# A minibinder for a Megasphaera N-acetyltransferase

The binder covers a surface of this Megasphaera N-acetyltransferase that combines a helix bearing aromatic and basic side chains with a neighbouring strand and loop. Every structure and effect described here is a prediction, and none rests on a binding measurement.

Target sequence: MNLQYSPNKIWIENEEGKTVGEVDFFQDEQGDYDIVHTEVDDSMRGQGAAGRLVQAAADYIRSTGHQTKASCSYASRWFMRHKDYSDVYLP

Starting binder, 91 residues: SKKLEILKEFILDLLLFIDEWIPIGDKEFSKKFKKEMAKEAEKEMMKLVKKNVEKIINLKNEEEYEKIKKELQKKLEKVIKELKKKYRKLQ

Predicted structure:
């Protein structure tokens, strides 16, 4: 699974270069993030791709020394399920 | 308490599965219909969990956890696909 990175998005491209999954997050003035969107294409569903995207965002945010809220319901549940990321998550 | 925690984790994994299949950002369905489909899918999920509660709380290892999770996810996938067919007709 090939993840592409930018300051506000992590995404997966298929072999044709089409985006088939993404997670979007934005940083506020205090440096806190908010993961606001998580989506995977039909072709990626049932493979854990959404979870891997949120994990990548959480890992990235942790590496910056900041924390994140989760306005996206998928991400919110993901943090509830993955308590080893409680250092990153602002409930 | 360990049994309750296993059950909670299992339910959270199934909720994450539903969210992946019916994401809020999905453009195929209206926001209202996505919420209705999610609630119906969660209802069916809880029926499946109730039917399997003894198996879930008495899991012996991660291998058995993944096996039962895959079985229930497969049944839930069918439920979600039927819900999508139903709601396409209403659009």
């Amino acid at each position: 699974m090939n993840l592409q990175y930018s300051p506000n998005k992590i995404w997966i491209e298929n072999e044709e270069g089409k985006t088939v999954g993404e997670v979007d997050f934005f940083q506020d003035e205090q440096g806190d993030y908010d993961i606001v969107h998580t989506e995977v294409d039909d072709s990626m569903r049932g493979q854990g791709a959404a979870g891997r995207l949120v994990q990548a965002a959480a890992d990235y945010i942790r590496s910056t020394g900041h924390q994140t809220k989760a306005s996206c319901s998928y991400a919110s549940r993901w943090f509830m399920r993955h308590k080893d990321y409680s250092d990153v998550y602002l409930p | 308490s360990k049994k309750l925690e296993i059950l909670k984790e299992f339910i959270l994994d199934l909720l994450l599965f539903i969210d992946e299949w019916i994401p809020i950002g999905d453009k195929e369905f209206s926001k209202k219909f996505k919420k209705e489909m999610a609630k119906e899918a969660e209802k069916e999920m809880m029926k499946l969990v109730k039917k399997n509660v003894e198996k879930i709380i008495n899991l012996k290892n991660e291998e058995e956890y993944e096996k039962i999770k895959k079985e229930l996810q497969k049944k839930l996938e069918k439920v979600i696909k039927e819900l999508k067919k139903k709601y396409r007709k209403l659009q």

Each mutant is made from, and compared with, the working design, meaning the best one so far.

## Helix 1 and its surroundings

What does L16E do in the binder's first helix? Predicted affinity falls sharply. L16 nestles among target Y74, R77, W78 and R81, whereas the mutant cannot be placed reliably on the target. Burying a charge against those rings probably costs more than the nearby arginines repay.

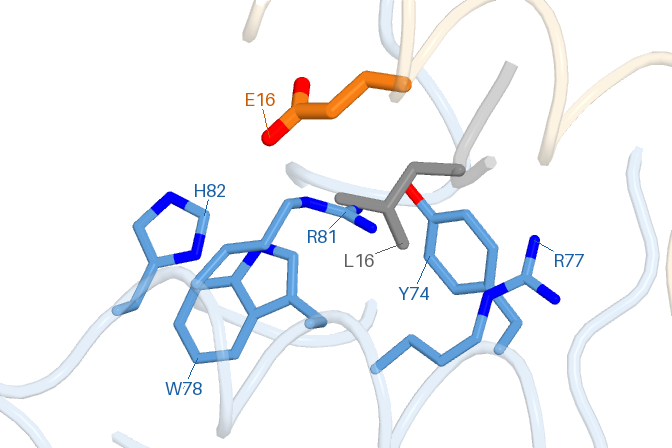
L16E is shown with the old side chain gray, the new one orange, and target Y74, R77, W78, R81 and H82 blue. Here and below, any dashes link polar atoms that lie close in one sampled model; the text follows the consensus of the predictions, so the two can differ.

How does a shorter acid, L16D, fare? Predicted binding is far weaker, with no dependable binding arrangement. Aspartate likely offers too little nonpolar surface to replace leucine against target Y74 and W78.

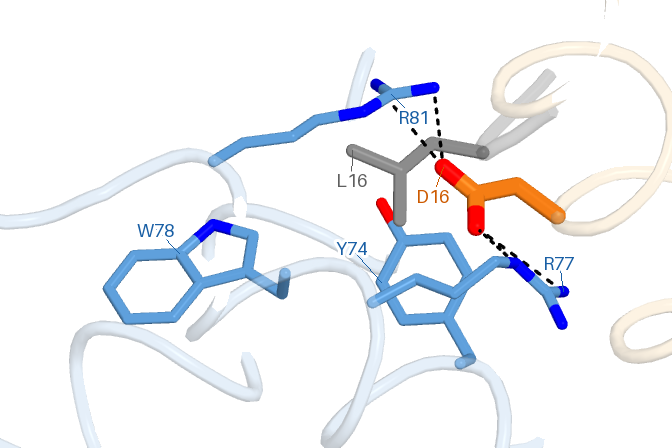
L16D is shown with target Y74, R77, W78 and R81.

What follows from E5A, early in helix 1? Predicted affinity is about the same. Neither side chain holds a lasting contact with the target. Binder D19 stops resting on target Y74, at no evident cost.

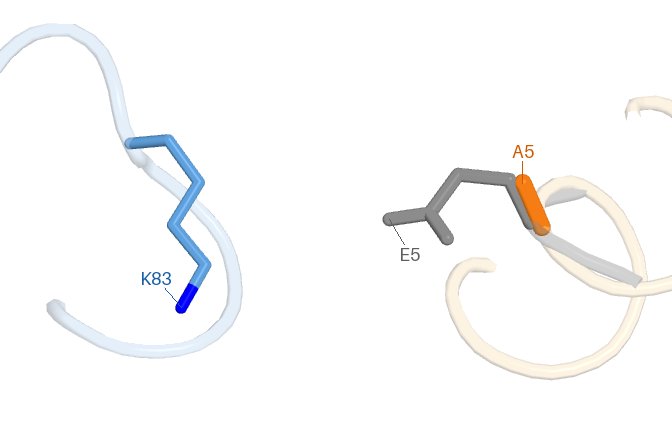
E5A is shown with target K83.

How does the aromatic replacement L16Y compare? The modelled interface deteriorates greatly. Leucine's fit against target Y74, R77, W78 and R81 gives way to an uncertain placement. Taken with the two acids, this suggests a site that needs a nonpolar side chain of moderate size.

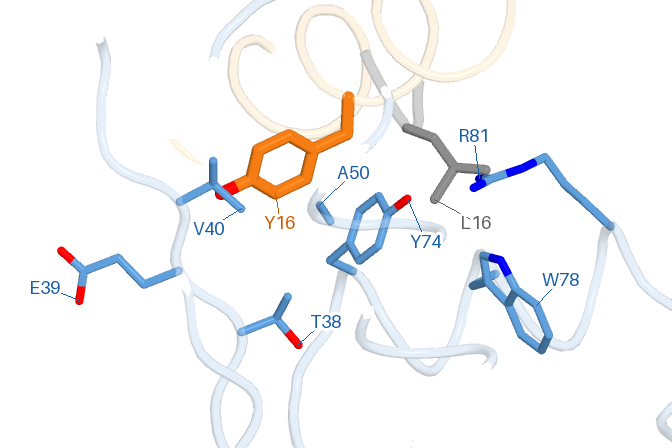
L16Y is shown with target residues including V40, Y74, W78 and R81.

What about E42L, in neighbouring helix 2? Predicted binding hardly changes. Binder E42 only grazes target R77 and leucine finds no steady partner, so little seems to be at stake. The contact between binder D19 and target Y74 also lapses.

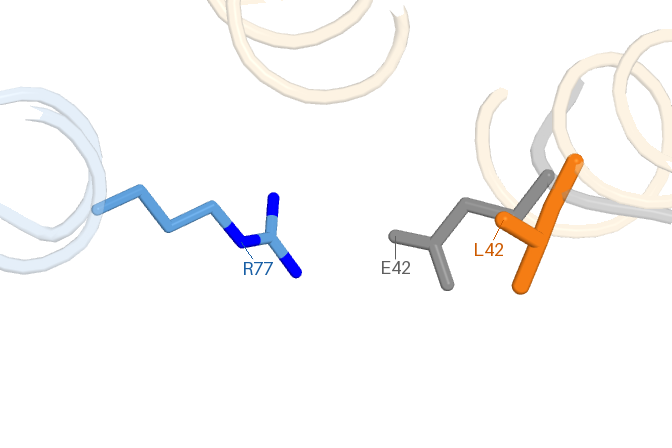
E42L is shown with target R77.

What happens with E20H, near the end of helix 1? Predicted affinity falls steeply. E20 lies against target V40, R45 and A50, with a backbone hydrogen bond to R45, while the mutant has no trustworthy placement. A ring may be a poor substitute for a flexible acid here.

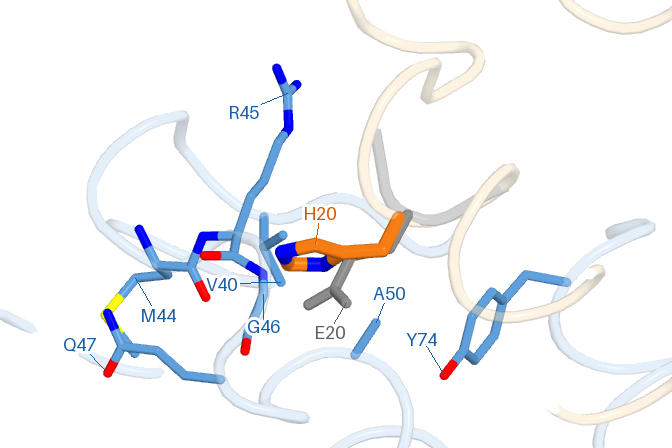
E20H, laid onto the earlier design's pose, is shown with target residues including V40, R45, A50 and Y74.

What is the effect of E9A in helix 1? Predicted affinity holds level. Alanine touches target R81 as glutamate does, suggesting that the long acid gains little from its charge.

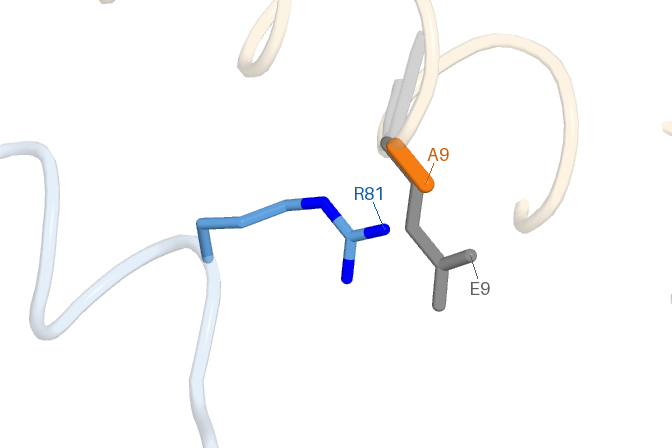
E9A is shown with target R81.

How does helix 1 respond to L15Y? The modelled interface is essentially unchanged. Both side chains lean on target R77, so this position appears to have room for a ring. The starting sequence is still the working design.

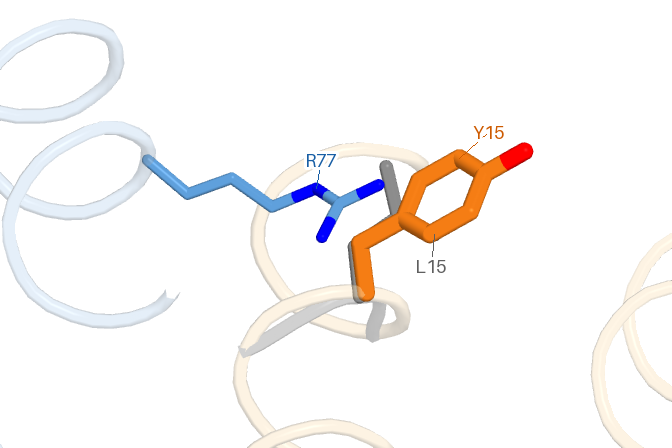
L15Y is shown with target R77.

## Helix 3 and the loop after helix 1

What does the charge reversal K81E do in the binder's third helix? Predicted affinity rises, and K81E enters the working design. The lysine has no steady target contact, while glutamate brushes target R45 and may suit its positive charge better. Binder E20 also leaves target V40 and R45 to pack and hydrogen-bond with Y74, and binder W21 gains contact with target G46. The benefit may therefore be partly indirect.

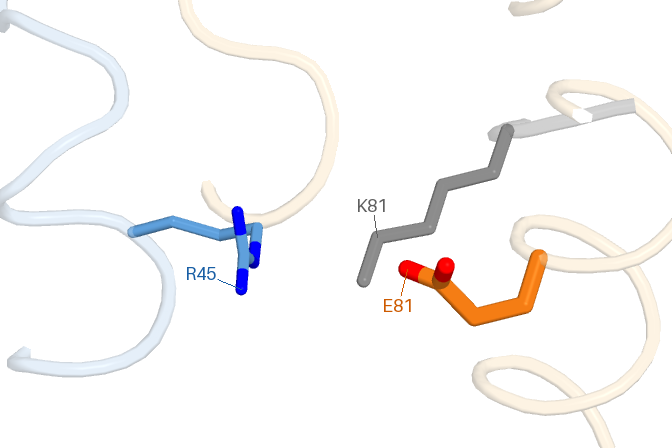
Binder K81E is shown with target R45.

How does Y65V, also in helix 3, turn out? Predicted binding is weaker. Tyrosine just reaches target R81, and valine loses that touch. Elsewhere, binder I24 moves from target E39 to T38, and target D42 loses binder D26 but gains a salt bridge with binder K84. No single contact clearly explains the decline.

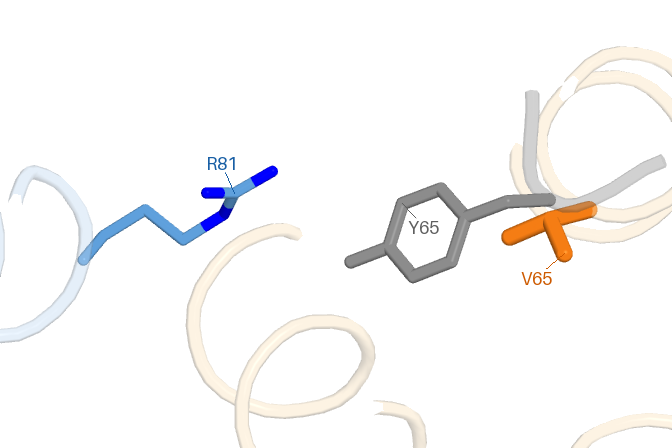
Y65V is shown with target R81.

What comes of G25A in the binder's loop? Predicted affinity stays about level, and glycine is retained. Its main-chain hydrogen bond with target V40 gives way to glancing contacts with V40, D41, D42 and R45. Binder E20 and I24 gain packing while P23 and D26 lose some, so the changes may cancel.

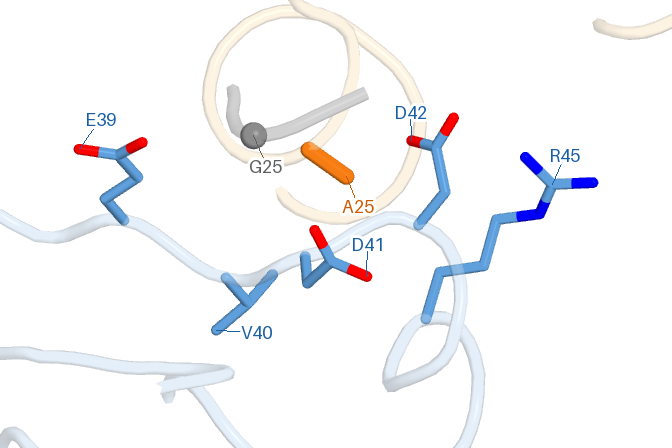
G25A is shown with target E39, V40, D41, D42 and R45.

## Helix 1 against the target's basic helix

What does shortening an acid with E9D achieve? The modelled interface improves, and E9D is carried forward. Glutamate merely rests on target R81, whereas aspartate keeps that contact and forms salt bridges with both R81 and K83. The shorter chain apparently positions its charge better.

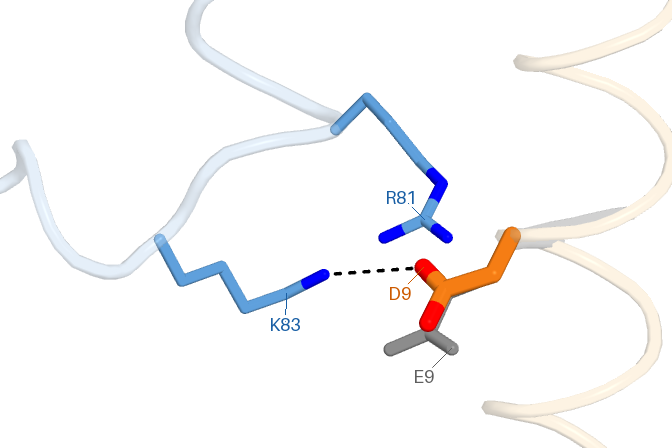
E9D is shown with target R81 and K83.

How does L12T, a turn further along, compare? Predicted affinity falls. In the working design, L12 spans target R77, M80 and R81, but threonine reaches only the arginines. Lost nonpolar contact with the methionine is a likely cause.

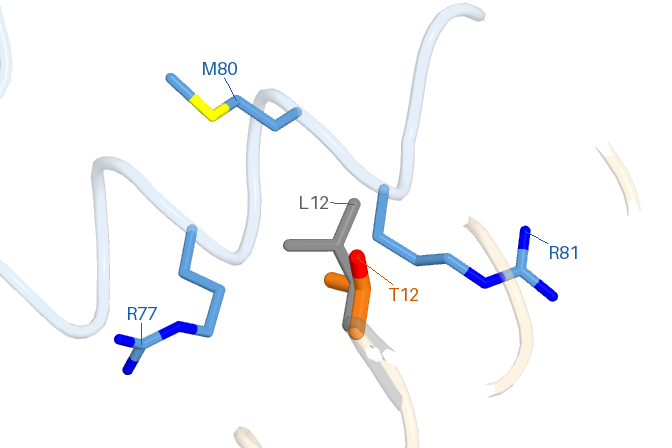
L12T is shown with target R77, M80 and R81.

What is the result of E20T? Predicted binding is much weaker. E20 now packs against target Y74 and hydrogen-bonds to it, while the mutant settles into no reliable position. Threonine is probably too short to stand in for the acid.

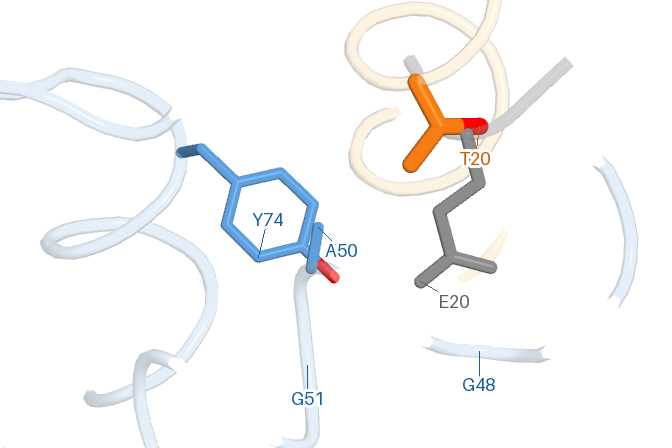
E20T is shown with target G48, A50, G51 and Y74.

## The binder's loop and the ends of helix 1

What happens when D26N swaps a loop acid for its amide? Predicted binding is stronger, and the working design takes up D26N. Aspartate sits against target D42, bringing two negative charges together. Asparagine keeps the packing and adds a hydrogen bond to D42, plausibly turning repulsion into attraction.

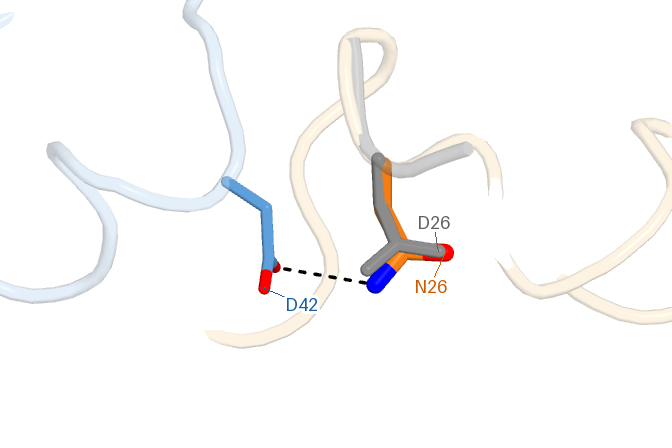
D26N is shown with target D42.

How does E20T behave with N26 in place? The modelled interface deteriorates severely. E20 has a main-chain hydrogen bond with target G46 as well as its packing and hydrogen bond with Y74, but threonine only skims R45 and Y74. Binder L12 gains target R77, yet binder P23 loses target V40 and R45, and N26 no longer packs against target D42. Glutamate may thus help seat the adjoining loop.

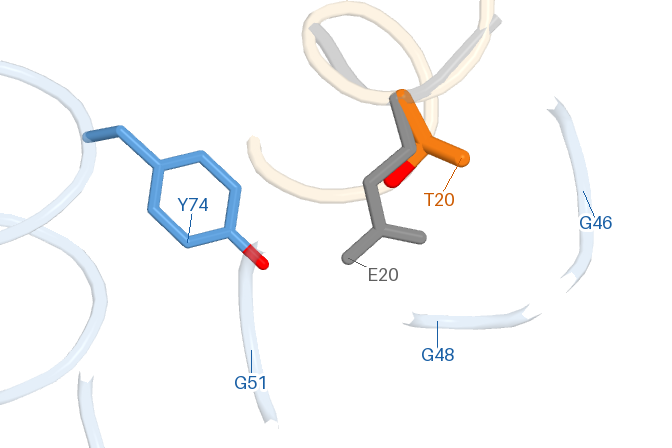
E20T is shown with target G46, G48, G51 and Y74.

What does P23F do to the loop? Predicted affinity falls a long way. Proline fits against target V40, D42 and R45, while phenylalanine keeps no steady contact. Binder E20 trades its links to target G46 and Y74 for a backbone hydrogen bond with R45, and binder I24 gains target T38 and V40. Proline's compact, rigid ring probably holds the loop in a shape that matches this surface.

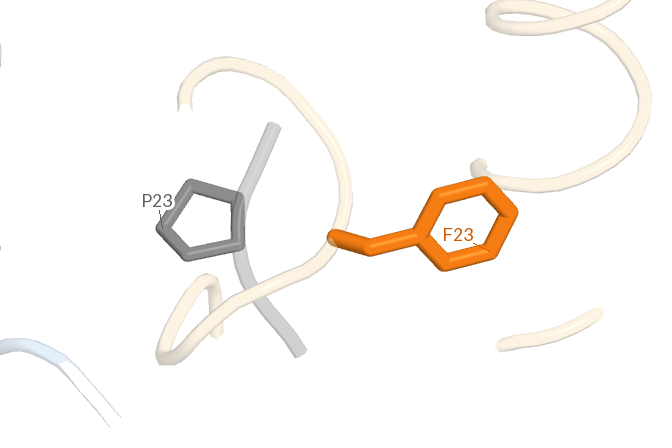
P23F is shown with the old binder laid onto the new pose and no target residue near enough to draw.

How does K8I, early in helix 1, fare? Predicted binding is much the same, so lysine stays. Neither residue engages the target steadily, and binder D9 loses its salt bridge to target K83 without a clear penalty.

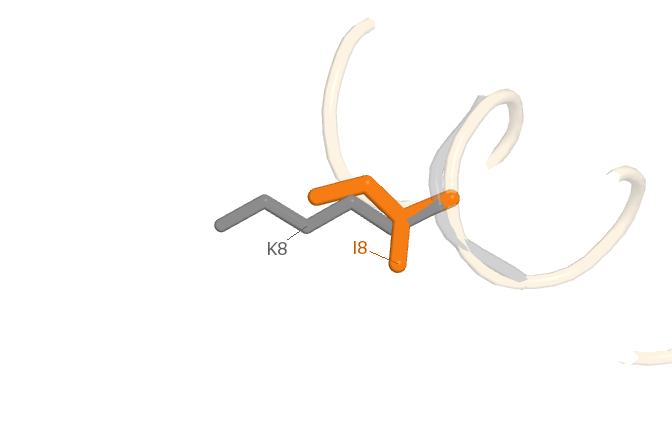
K8I is shown with no target residue near enough to draw.

## What the target wants from a binder

The best design is E9D+D26N+K81E. Its interface is modelled with confidence, and its predicted binding is far stronger than that of the starting design.

Final sequence: SKKLEILKDFILDLLLFIDEWIPIGNKEFSKKFKKEMAKEAEKEMMKLVKKNVEKIINLKNEEEYEKIKKELQKKLEKVIEELKKKYRKLQ

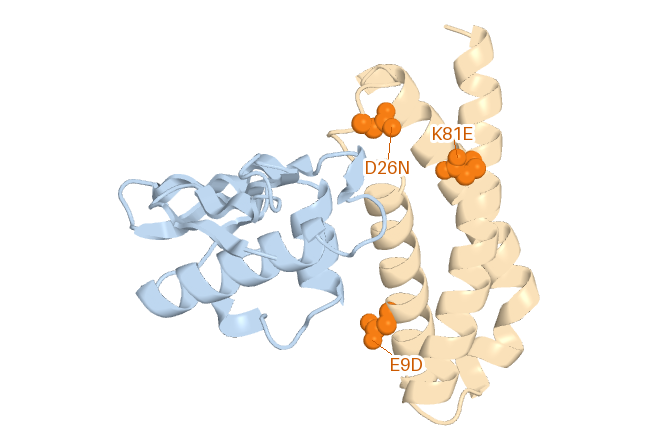
The final complex is shown with the target pale blue, the binder pale orange and the side chains of E9D+D26N+K81E as orange spheres.

The predictions favor leucines at binder positions 12 and 16, lying against the target helix from Y74 to R81. Acids flank them, with aspartate preferred at position 9. Binder D13 and D19 also form salt bridges, with target R81 and R77 respectively, though no mutant tests them. Toward the target's strand and loop, the models favor glutamate at binder position 20, proline at 23, a neutral amide at 26 facing target D42, and glutamate at 81 near target R45.

Binder positions 5, 8, 15, 25 and 42 tolerate the replacements tried, without predicted gain. The predictions argue against an acid or tyrosine at 16, threonine at 12, histidine or threonine at 20, phenylalanine at 23, valine at 65, and a negative charge pressed against target D42.